The target is a beta/gamma crystallin from Bosea.

Target sequence: MIKAIYALMLLLAGAQLAQAQFVQPRLNVNAGKATPIRSFFNCQTDAIQAVSGTASHGSISTRQVTQYRCGNRTQRAVVADYTRHPGYRGPDEAFIYWGGNAQIRVHLNVQ

Starting binder: MYEIVRRVFLEFLALKGGKLPDEFGEPDYQEFKRFFRQKEPGVKISDDVLRDHYEQVLQELAAQ

All structures and binding outcomes here are computed predictions, not measurements.

p.Asp22Thr: essentially no change in predicted binding relative to the starting binder, which serves as the template until a mutation improves on it. Asp22, in a binder loop, only grazes the target's Gln21, Phe22 and Val23, and threonine grazes just Val23. The acidic side chain seems to contribute little, and the template stays as it is.

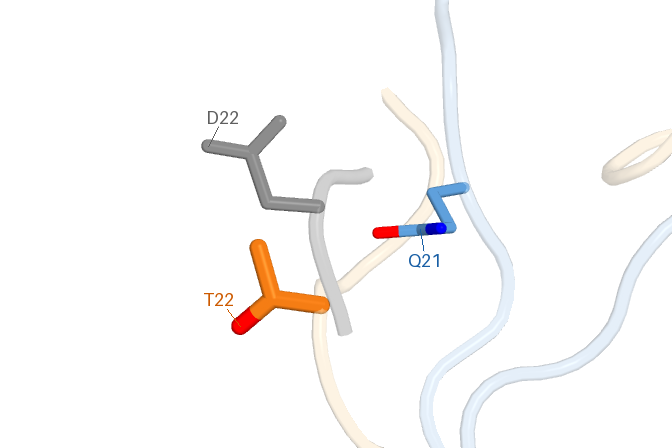
p.Asp22Thr near target Gln21, with the old side chain in gray, the new one in orange and the target residue in blue. Dashes in these pictures mark polar contacts in a single prediction; the description keeps to bonds found in a majority of the models.

Compared with the template, p.Asp52Phe is predicted to bind worse. Asp52, in the binder's third helix, rests against target Phe41, Arg69 and Cys70, forming a salt bridge with Arg69 and a hydrogen bond to the Cys70 backbone. With phenylalanine, the binder cannot be placed reliably. A bulky, uncharged ring can make neither polar interaction, which probably explains the loss.

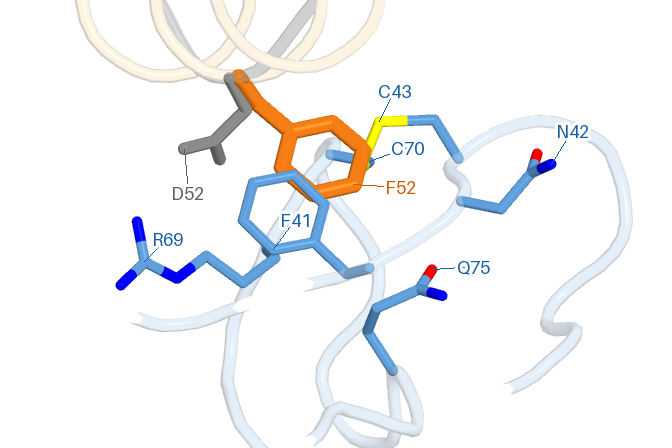
p.Asp52Phe overlaid on the template's pose, among target residues including Phe41, Arg69 and Cys70.

Under p.Ala63Phe, predicted binding is about the same. Ala63, at the end of the binder's third helix, brushes target Asn101 and Ala102. Phenylalanine reaches much further, meeting target Ala20 through Phe22 and Ala102 through Ile104, while the binder shifts and its Glu60 settles against target Trp98. Added contact is not automatically added affinity, and the mutation is left behind.

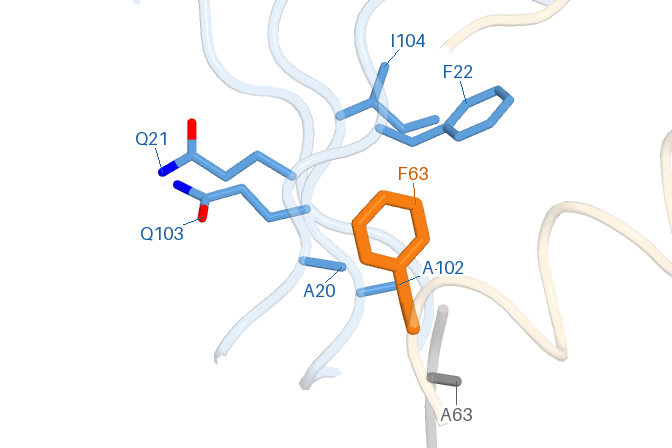
p.Ala63Phe with target Ala20 through Phe22 and Ala102 through Ile104.

p.His53Tyr: a better binder, by prediction. In the third helix, the binder's His53 lies against target Cys43 and Cys70, whereas tyrosine keeps only Cys70. The larger ring may suit this sulfur-containing patch, but the contacts alone do not explain the gain. Tyr53 becomes part of the template.

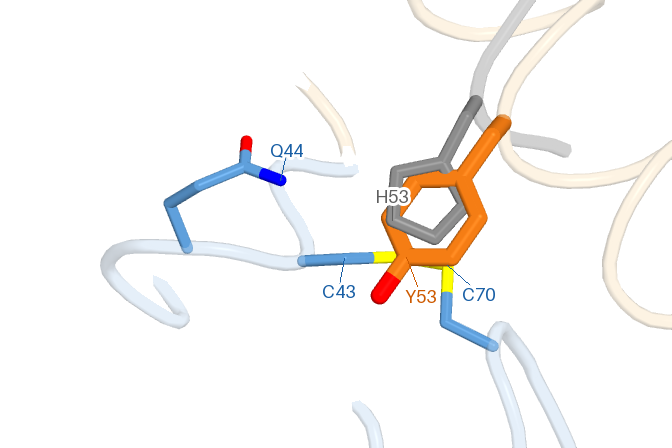
p.His53Tyr beside target Cys43, Gln44 and Cys70.

Against the updated template, p.Glu23Arg is computed to be worse. The binder's loop residue Glu23 leans on target Val23; arginine hardly reaches it, and the binder changes position. Reversing the charge may disturb how the loop sits against this target strand.

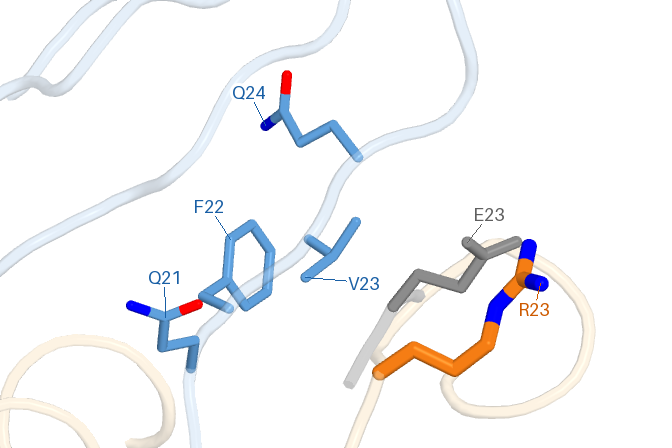
p.Glu23Arg alongside target Gln21 through Gln24.

Under p.Glu60Asn, binding is expected to weaken. This third-helix position trades a glancing contact with target Asn42 for one with Gln44, and binder Tyr53 picks up target Cys43. These changes offer no clear cause, although asparagine is generally less comfortable in a helix than glutamate.

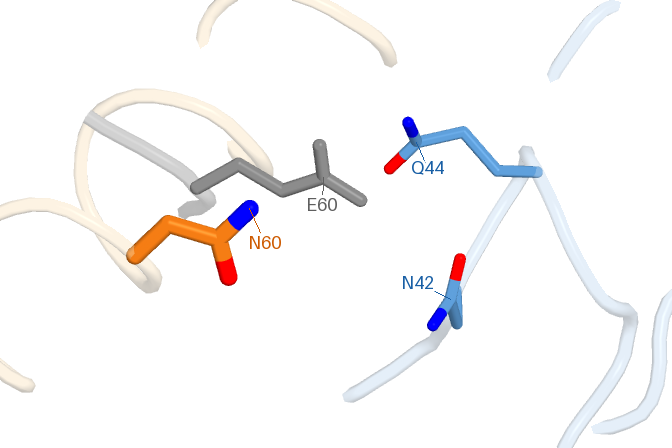
p.Glu60Asn near target Asn42 and Gln44.

p.Tyr2Leu: a worse binder in the model. Both side chains contact target Gln44 from the binder's first helix, but with leucine the pose moves. Binder Tyr53 gains target Cys43, while binder Glu55 loses its salt bridge to target Arg69 and binder Gln59 leaves target Phe40. Tyr2 may therefore help orient the whole binder.

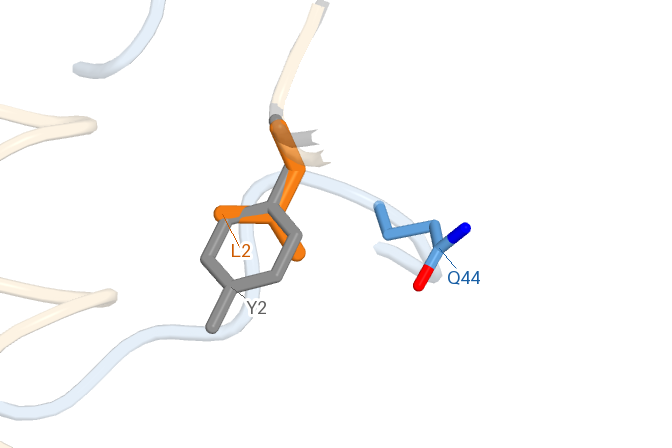
p.Tyr2Leu at target Gln44, with the template overlaid on the new pose.

Relative to the template, p.Glu55Val has poorer predicted binding. The salt bridge from the binder's third helix to target Arg69 disappears, and valine finds no lasting partner. Binder Tyr53 and Gln56 gain contact with target Cys43, and binder Gln59 with target Ile104. Apparently this does not offset losing a charge pair and putting a beta-branched residue in a helix.

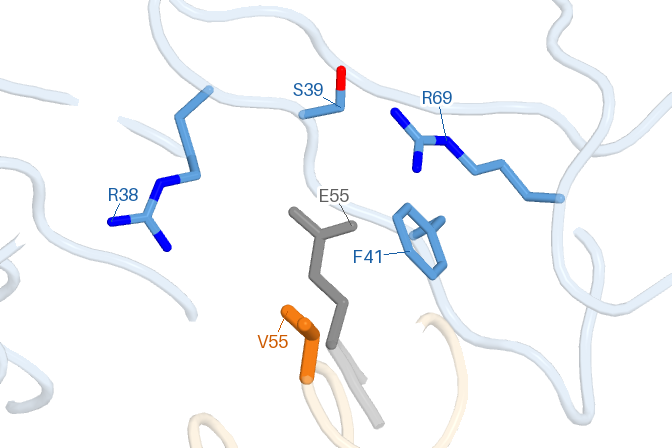
p.Glu55Val with target Arg38, Ser39, Phe41 and Arg69.

Under p.Ala63Tyr, modelled binding is worse. In this template, binder Ala63 only skims target Trp98 and Ala102. Tyrosine presses on target Asn101 and binder Tyr53 gains target Cys43, but binder Gln59 loses target Phe40. Accommodating the ring may cost useful packing a helical turn away.

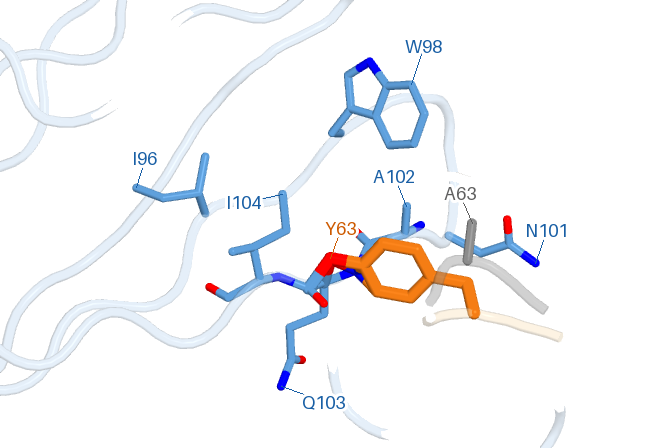
p.Ala63Tyr near target Trp98, Asn101 and Ala102, with the template overlaid on the new pose.

p.Glu23Ile: a far worse binder, as computed. Where the binder's glutamate rests on target Val23, the isoleucine variant yields no dependable bound arrangement. A hydrophobic neighbor on the target evidently need not call for a hydrophobic replacement in the loop.

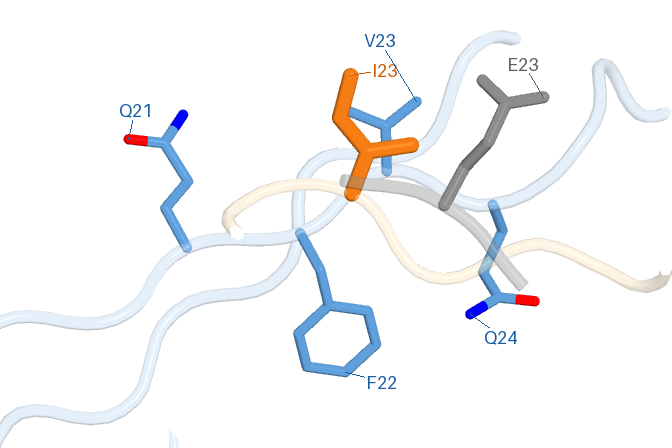
p.Glu23Ile beside target Gln21 through Gln24.

Set against the template, p.Tyr2Thr is predicted to be worse. Threonine still touches target Gln44, but the binder shifts, bringing its Tyr53 onto target Cys43 and its Glu60 onto target Trp98. Both a nonpolar and a polar replacement now move the pose, suggesting that the size or shape of the Tyr2 ring matters.

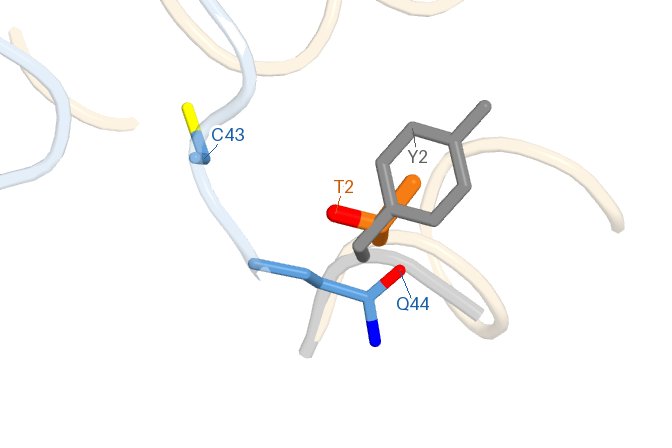
p.Tyr2Thr near target Cys43 and Gln44.

Under p.Tyr29Phe, predicted binding declines. Neither residue, in the binder's second helix, holds a contact with the target, and the only gain is binder Tyr53 against target Cys43. The interface does not explain this step; the missing hydroxyl might support the binder's own fold.

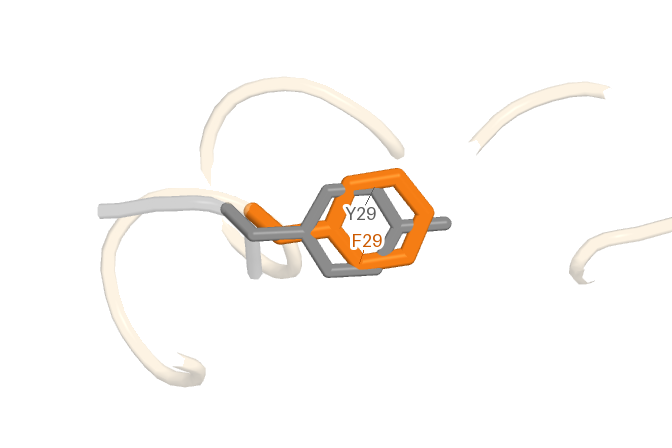
p.Tyr29Phe, with no target residue close enough to be drawn.

p.Glu23Val: a worse predicted binder. Again the loop's contact with target Val23 gives way to an uncertain placement. Since arginine, isoleucine and valine all fall short, glutamate's negative charge, perhaps together with its flexible shape, seems to suit this loop.

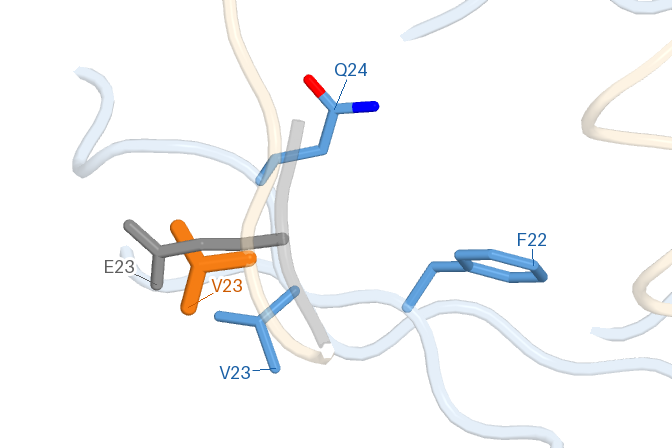
p.Glu23Val with target Phe22, Val23 and Gln24.

Compared with the template, p.Asp52Glu is expected to bind far worse. The charge is preserved, yet no trustworthy pose replaces the one in which binder Asp52 engages target Phe41, Arg69 and Cys70. An extra methylene probably keeps the carboxylate from meeting both the arginine and the backbone. Taken with the phenylalanine result, this points to a need for precise geometry.

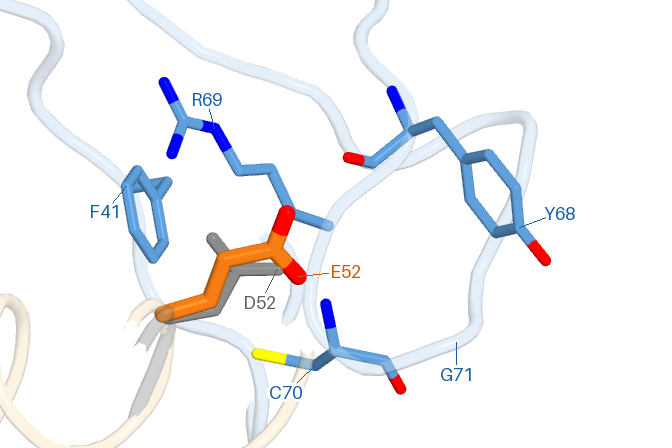
p.Asp52Glu overlaid on the template's pose, with target Phe41 and Tyr68 through Gly71.

Under p.Gln56Ser, predicted binding is far better. Gln56, in the binder's third helix, contacts target Asn42 and hydrogen-bonds to Gln44 and the Cys43 backbone. Serine instead nestles against target Phe41 and Cys43 and hydrogen-bonds to the backbone of each. Elsewhere, binder Tyr2 meets target Cys43, binder Glu3 hydrogen-bonds to target Gln44, and binder Phe24 reaches target Arg38, although binder Glu55 loses its bridge to target Arg69. The shorter side chain plausibly lets the surfaces close together while satisfying the target's backbone. Ser56 joins Tyr53 in the template.

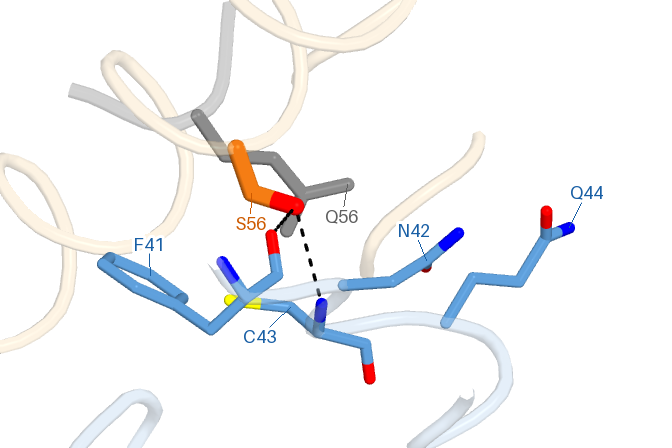
p.Gln56Ser beside target Phe41 through Gln44.

p.Ala63Trp: a far worse binder in the prediction. Binder Ala63 now sits against target Gly99, whereas tryptophan contacts target Trp98 and Ala102. Binder Phe24 loses target Arg38, binder Glu55 loses target Phe41, and binder Gln59 gives up its hydrogen bond to the Phe41 backbone. The large ring may pry open a close fit. None of the aromatic residues tried here improves on alanine, though each is tested on a different template.

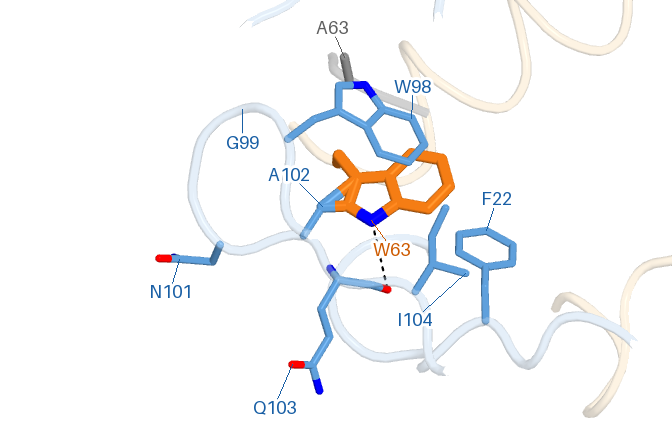
p.Ala63Trp among target residues including Trp98, Gly99 and Ala102.

Against the template, p.Glu60Gln is computed to be roughly equivalent. Binder Glu60 has no persistent target contact, while glutamine touches target Asn42 and hydrogen-bonds to target Gln49; binder Glu23 also gains target Pro25. These additions bring no clear benefit, so Glu60 stays. Glutamine's length and helix preference may explain why it is tolerated where asparagine, on an earlier template, is not.

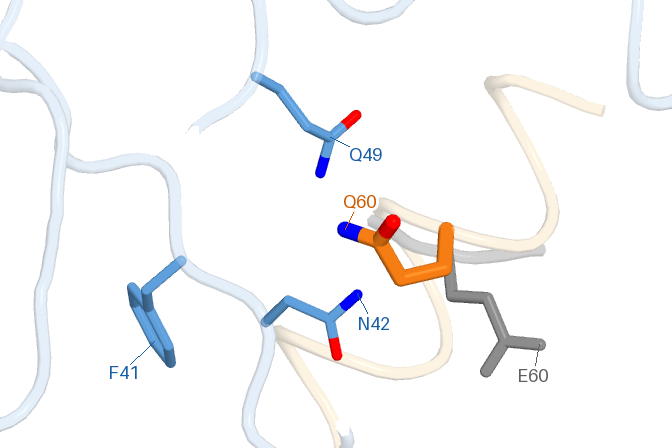
p.Glu60Gln with target Phe41, Asn42 and Gln49.

The best design overall carries p.His53Tyr and p.Gln56Ser. It is predicted to bind far better than the starting binder, and its interface is modelled with confidence.

Final binder: MYEIVRRVFLEFLALKGGKLPDEFGEPDYQEFKRFFRQKEPGVKISDDVLRDYYESVLQELAAQ

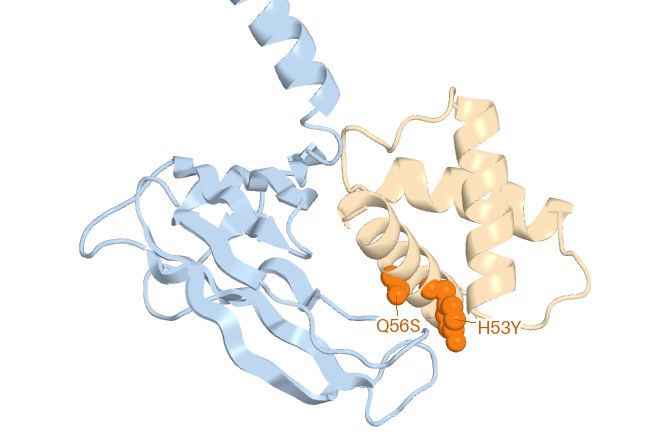
The whole final complex, with the target in pale blue, the binder in pale orange and the changed side chains, Tyr53 and Ser56, as orange spheres.

The predictions favor a binder whose third helix fits closely against the target loops bearing Phe41, Cys43, Arg69 and Cys70. At binder position 52 they favor aspartate, which pairs with target Arg69 and the Cys70 backbone; at 53, tyrosine against the target cysteines; and at 56, a small serine that bonds to the target backbone. Position 55 does better with glutamate than valine, and in the final design it bridges to target Arg38. Binder Gln59, never mutated, bonds to the backbone of target Ser39 and Phe41 and lies against Phe40 and Trp98.

Around this core, the predictions favor keeping the binder's Tyr2, Glu23 and Tyr29, and a small alanine at 63. Binder Leu20, Phe24, Leu58 and Ala62 give target Phe22 hydrophobic cover, and the binder loop makes backbone hydrogen bonds with target Val23, though no step isolates these interactions. The changes to avoid are a longer or bulkier side chain at 52, a positive or branched hydrophobic residue at 23, smaller replacements at 2, asparagine at 60, and tyrosine or tryptophan at 63. Here, close fit and well-placed backbone hydrogen bonds appear to do more for predicted binding than extra contacts at the edge.